A helix lying beside a set of strands posed a mixed chemical problem on this phage portal protein from Paenibacillus. The helix offered small hydrophobic patches among polar side chains, while the strands interleaved acids with lysines, so a charge that suited one residue risked repelling its neighbour. The binder was an antibody Fv. All structures and binding effects described here were computed, and none was measured.

Target sequence: MATTDDGRPKKTATYAEYLVQTALKILNTERFQYVVYDADIGVERSEWANWEDVEIKRDIEEALTAHAEISQAEVLSMERDGQNMYLKIKLTGLAGEAELKEAIEL

Starting Fv: VH: EVQLVQSGAEVKKPGESLKISCKGSGYTFTGYSIGWVRQMPGKGLEWMGIINPYVGFTRYSPSFQGQVTISADKSITTAYLQWSSLKASDTAMYYCARYDLWGHGGFDHWGQGTLVTVSS VL: DIVMTQTPLSSPVTLGQPASISCRSSQSLVDSDGRNDLYWLQQRPGQPPRLLIYEASNRYSGVPDRFSGSGAGTDFTLKISRVEAEDVGVYYCMQNRRMSFTFGGGTKVEIK

The prefixes H: and L: mark the binder's heavy and light chains, and unprefixed residues belong to the target. Numbering is sequential along each chain.

## Design 1

With H:Leu101→Asn and L:Asp31→Glu, the binder was predicted to grip the target less well. Neither it nor the starting Fv had a reliable pose, so contacts could not explain the loss. The start remained the parent sequence, meaning the best design so far.

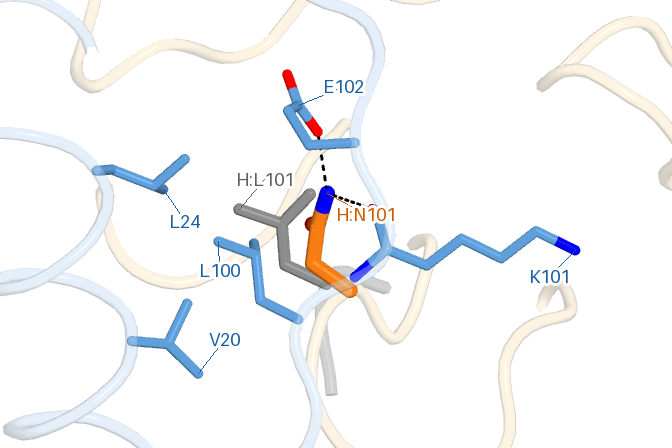
H:Leu101→Asn near Val20, Leu24 and Lys101, with the old side chain gray, the new one orange and target residues blue. Here and below, any dashes link polar atoms that lie close in one sampled model; the description keeps to bonds found in a majority of the models.

## Design 2

Against the parent sequence, the variant with H:Tyr32→Asn and L:Arg98→Asp lost on predicted affinity. It removed a ring from CDR-H1 and reversed a charge in CDR-L3, but its placement was too uncertain to interpret.

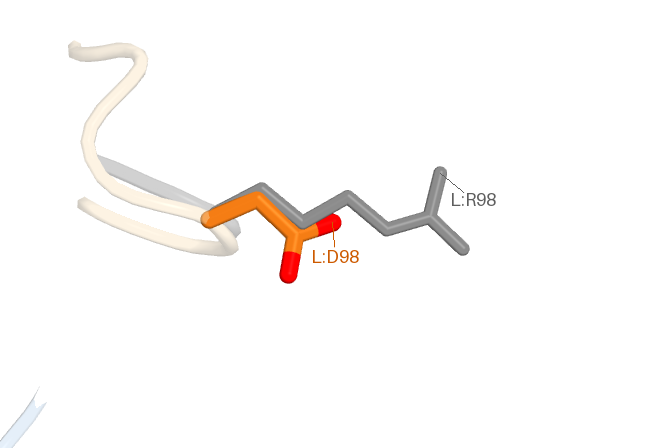
L:Arg98→Asp, with the old binder laid onto the new pose and no target residue close enough to draw.

## Design 3

Consider H:Phe57→Asp with L:Arg98→Asn. Relative to the parent sequence, computed affinity was lowered. Both mutations, in CDR-H2 and CDR-L3, made the binder more negative, though no dependable pose linked that to the result.

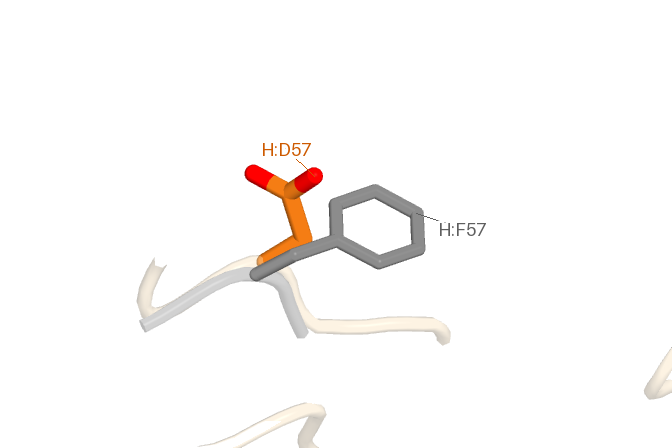
H:Phe57→Asp, with the old binder superposed on the new pose and no target residue within drawing range.

## Design 4

When H:Thr28→His, L:Asp31→Tyr and L:Ser32→Arg went into the binder, predicted affinity fell. All three enlarged side chains in CDR-H1 or CDR-L1, but where that bulk ended up was unresolved.

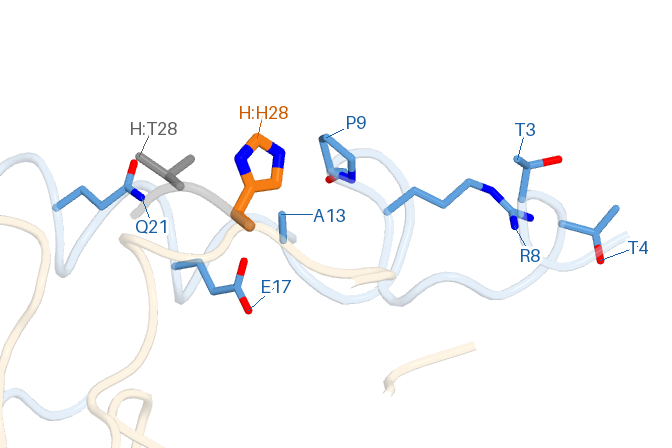
H:Thr28→His, shown with Ala13, Glu17 and Gln21.

## Design 5

With H:Arg59→Asp and L:Arg35→Gln, the modelled grip weakened. Removing arginines from CDR-H2 and CDR-L1 may have suited the target's many acids poorly, an inference with no firm structure behind it.

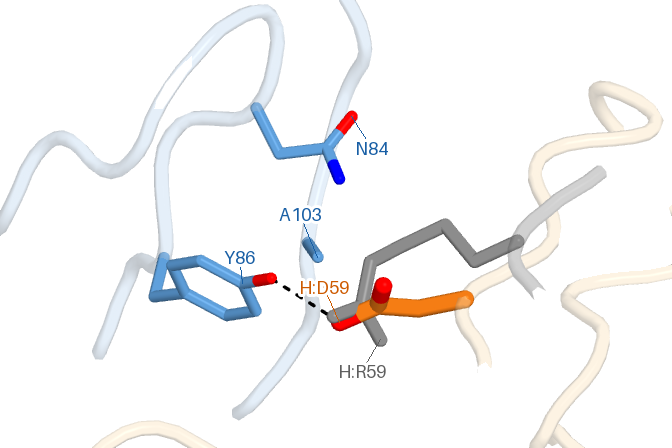
H:Arg59→Asp, shown with Asn84, Tyr86 and Ala103.

## Design 6

The variant carrying H:Gly103→Tyr, L:Asp31→Phe and L:Arg35→Lys lost to the parent sequence on computed affinity. Rings replaced a flexible glycine in CDR-H3 and an acid in CDR-L1, but the docking was too doubtful to suggest a cause.

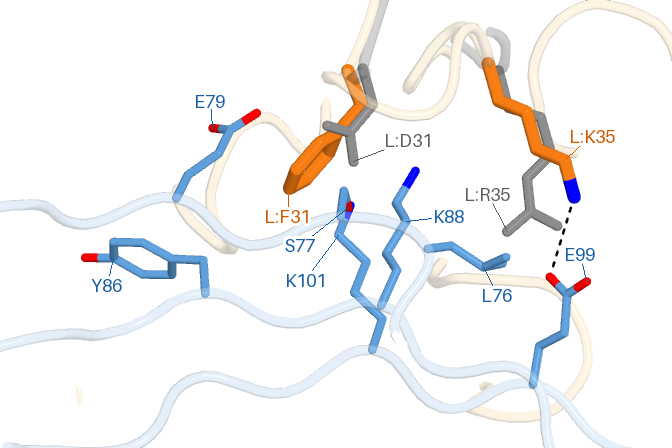
L:Asp31→Phe and L:Arg35→Lys, shown with Ser77, Glu79, Lys88 and Glu99.

## Design 7

Take L:Arg97→Asn on its own. Predicted affinity dropped below that of the parent sequence. The charge or reach of this CDR-L3 arginine probably mattered, although no partner could be assigned in these models.

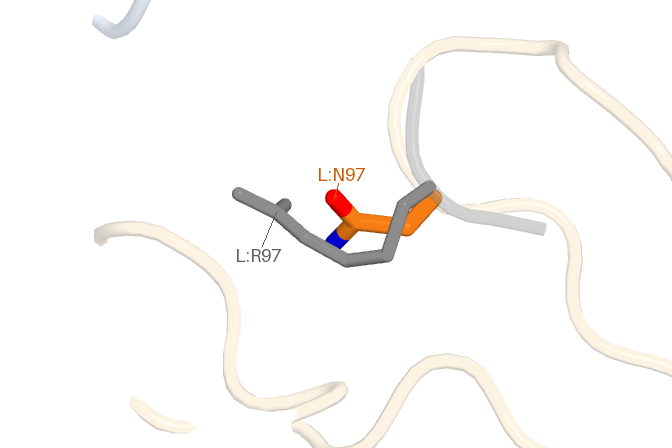
L:Arg97→Asn, with the old binder overlaid on the new pose and no target residue near enough to show.

## Design 8

When H:Phe57→Tyr, H:Trp102→Tyr and L:Arg35→Asp were introduced, expected affinity fell. Two aromatic swaps came with a charge reversal, and without a trustworthy pose their effects could not be read. The start was still the parent sequence.

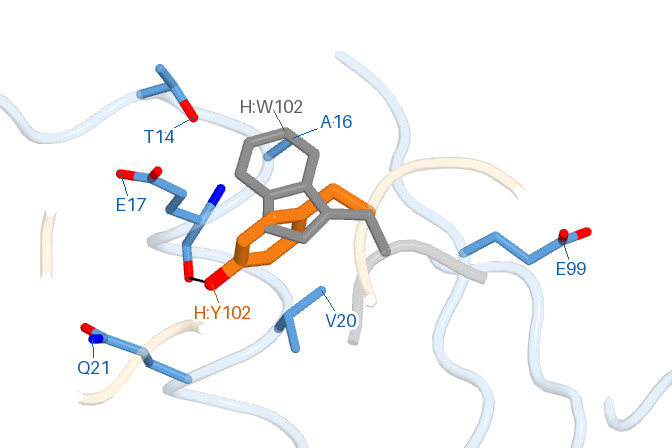
H:Trp102→Tyr, shown with Ala16, Glu17, Val20 and Glu99.

## Design 9

With H:Trp102→Val, the binder was predicted to grip the target better. A credible pose now appeared, in which this CDR-H3 valine rested against Ala16, Glu17 and Val20 on the helix while its backbone hydrogen-bonded to that of strand residue Glu99. A compact, β-branched side chain favors an extended backbone, and it plausibly fitted where an indole was too large. This became the parent sequence.

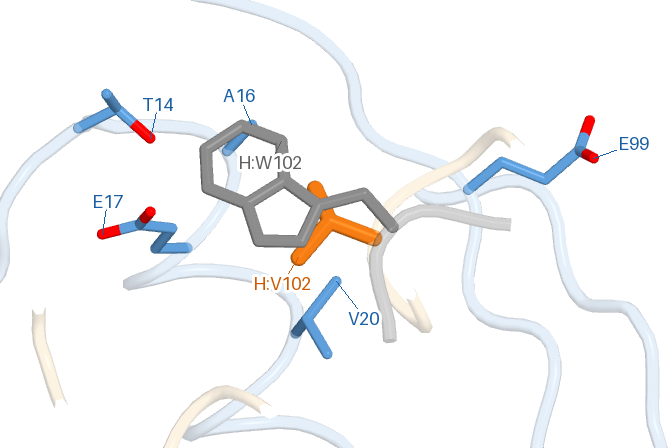
H:Trp102→Val, shown with Ala16, Glu17, Val20 and Glu99.

## Design 10

Against the new parent sequence, the variant with H:Asn52→Arg, H:Val55→Ser and L:Arg35→Asp lost heavily on predicted affinity. In the parent, H:Asn52 had hydrogen-bonded to Glu102, H:Val55 had leaned on Asn28, and L:Arg35 had formed a salt bridge with Glu99 despite lying near Lys88. The variant had no settled pose, and disturbing any of these contacts could have been responsible.

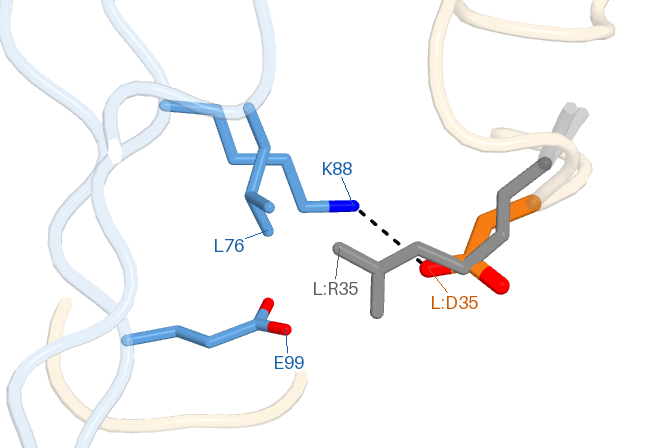
L:Arg35→Asp, shown with Leu76, Lys88 and Glu99.

## Design 11

Consider H:Val102→Asp with L:Tyr39→Phe. Computed affinity was lowered sharply, and the pose became unreliable. L:Tyr39 had only grazed Lys101, whereas H:Val102 had been seated against the helix. A carboxylate on that hydrophobic patch, close to Glu17 and Glu99, seemed the likelier cause, though it was not tested alone.

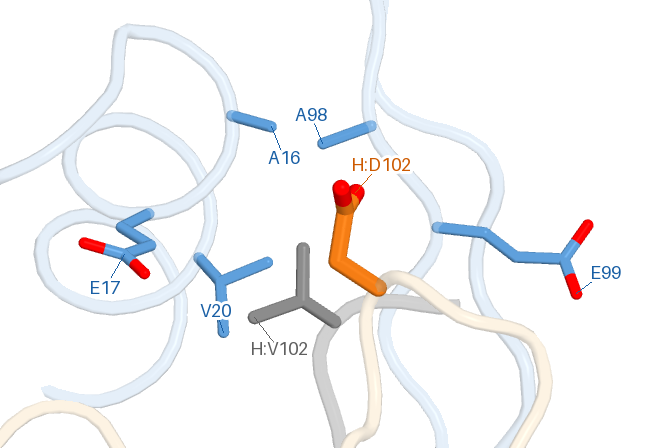
H:Val102→Asp, with the variant laid onto the earlier pose beside Ala16, Glu17, Val20 and Glu99.

## Design 12

When H:Val55→Thr, H:Leu101→Gln and H:Gly103→Phe went in together, predicted affinity rose greatly. H:Gln101 gave up the leucine's contact with Val20 but kept its main-chain pairing with Lys101, and it also lay against that lysine and bonded to its backbone through the side chain. H:Phe103 covered Ala13 and Ala16, and its backbone bonded to Lys101 where the glycine's had paired with Glu99. H:Thr55 merely brushed Asn28 and Glu102.

Elsewhere, H:Thr28 engaged Glu17 and the L:Ser32 backbone bonded to Glu79, while the contacts of H:Ser33 with Glu102 and H:Phe57 with Glu105 disappeared, as did a hydrogen bond from H:Tyr99 to Lys101. Better CDR-H3 packing may have outweighed these losses, but no mutation could be credited alone. The similar H:Asn101 and H:Tyr103 had appeared in losing designs, with other companions and H:Trp102 still present. All three mutations were carried forward.

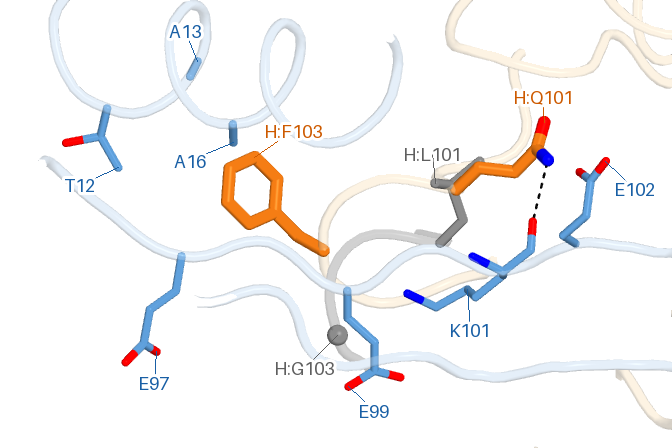
H:Leu101→Gln and H:Gly103→Phe, shown with Ala13, Ala16, Glu99 and Lys101.

## Design 13

With L:Arg35→Asp alone, the modelled grip was far worse than that of the parent sequence. The aspartate traded a salt bridge with Glu99 for one with Lys88, removing an apparent repulsion. However, L:Asp37 lost its own bridge to Lys88, and L:Asp31 lost its hydrogen bond to Ser77 along with an unfavorable approach to Glu79. An extra acid in this already acidic loop probably competed for the same lysine.

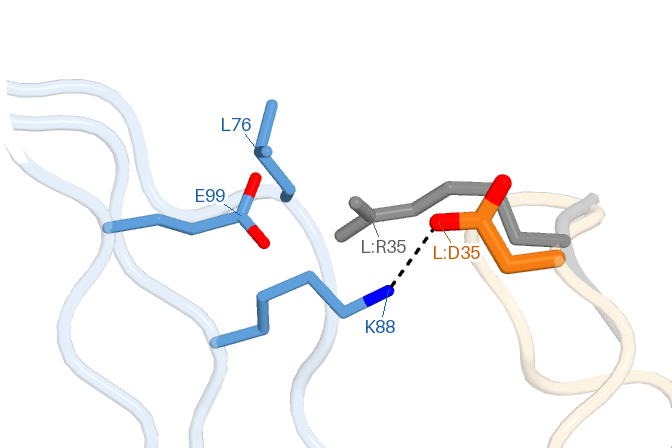
L:Arg35→Asp beside Leu76, Lys88 and Glu99.

## Design 14

The variant with H:Arg98→Ser, H:His104→Ala and L:Arg98→Ile lost to the parent sequence by a wide margin in predicted affinity. L:Ile98 still lay against Asp81 and Tyr86 but could not keep the salt bridge to Glu79. Hydrogen bonds from L:Ser32 to Glu79 and from the H:Thr28 backbone to Glu17 also went, and new packing on Asn28 and Ala103 did not compensate. The lost bridge offered the simplest explanation, although H:Arg98 and H:His104, which had scarcely reached the target, might have helped shape CDR-H3.

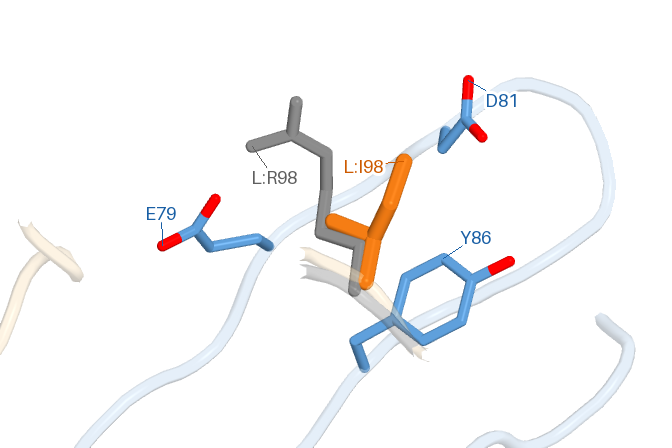
L:Arg98→Ile, shown with Glu79, Asp81 and Tyr86.

## Design 15

Consider H:Thr28→Val with H:Gly31→Ala. Relative to the parent sequence, predicted affinity was raised. H:Val28 kept the threonine's packing against Glu17 and Gln21 without its hydrogen bonds to Glu17. H:Ala31 settled onto Glu17, where the glycine had only skimmed Val20. Hydrogen bonds from H:Thr30 to Gln21 and from the H:Gln101 side chain to Lys101 were lost too, as was the H:Phe103 contact with Ala13, so contacts explained the gain poorly. A stiffer CDR-H1 that shed water more easily was one possibility. Both mutations were kept.

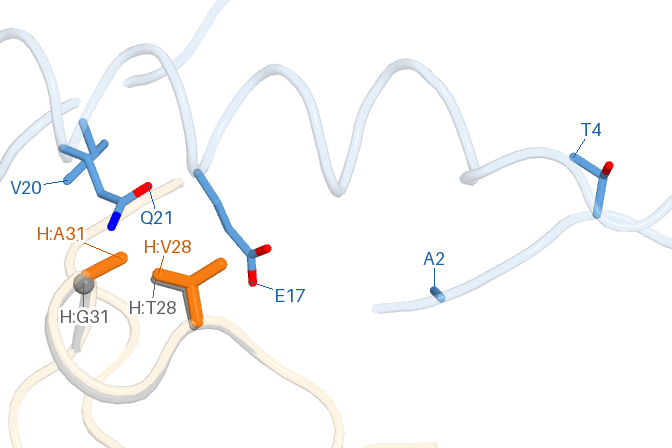
H:Thr28→Val and H:Gly31→Ala, shown with Glu17, Val20 and Gln21.

## What the target asked of a binder

Design 15 was the best overall, far ahead of the start in predicted binding. It combined H:Thr28→Val, H:Gly31→Ala, H:Val55→Thr, H:Leu101→Gln, H:Trp102→Val and H:Gly103→Phe in a confidently modelled interface.

Final Fv: VH: EVQLVQSGAEVKKPGESLKISCKGSGYVFTAYSIGWVRQMPGKGLEWMGIINPYTGFTRYSPSFQGQVTISADKSITTAYLQWSSLKASDTAMYYCARYDQVFHGGFDHWGQGTLVTVSS VL: DIVMTQTPLSSPVTLGQPASISCRSSQSLVDSDGRNDLYWLQQRPGQPPRLLIYEASNRYSGVPDRFSGSGAGTDFTLKISRVEAEDVGVYYCMQNRRMSFTFGGGTKVEIK

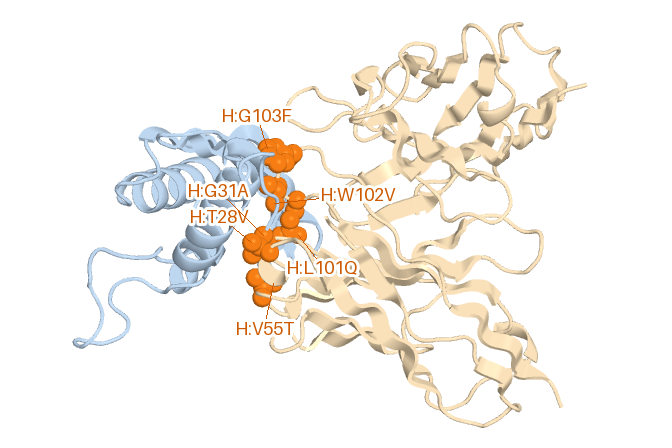
The whole final complex, with the target pale blue, the binder pale orange and side chains that differ from the start as orange spheres.

The predictions favored a CDR-H3 that paired its backbone with Glu99 and Lys101 while presenting nonpolar side chains to the helix. The clearest preference was for compact, hydrophobic H:Val102. Its neighbours H:Gln101 and H:Phe103, and the small H:Val28 and H:Ala31 over Glu17, were supported only in combination. CDR-H2 extended the interface with aromatic packing from H:Tyr54 and H:Phe57, a hydrogen bond from H:Asn52 to Glu102, and a salt bridge from H:Arg59 to Asp81.

Across the strands, the models favored the light chain's existing charge pattern: L:Arg97 and L:Arg98 at Glu79, L:Arg35 at Glu99, and L:Asp31, L:Asp33 and L:Asp37 around Lys88. They argued against replacing H:Val102 with a large ring or, less certainly, an acid, against removing those arginines, and against relieving a local repulsion without checking which neighbours already shared the target's charge.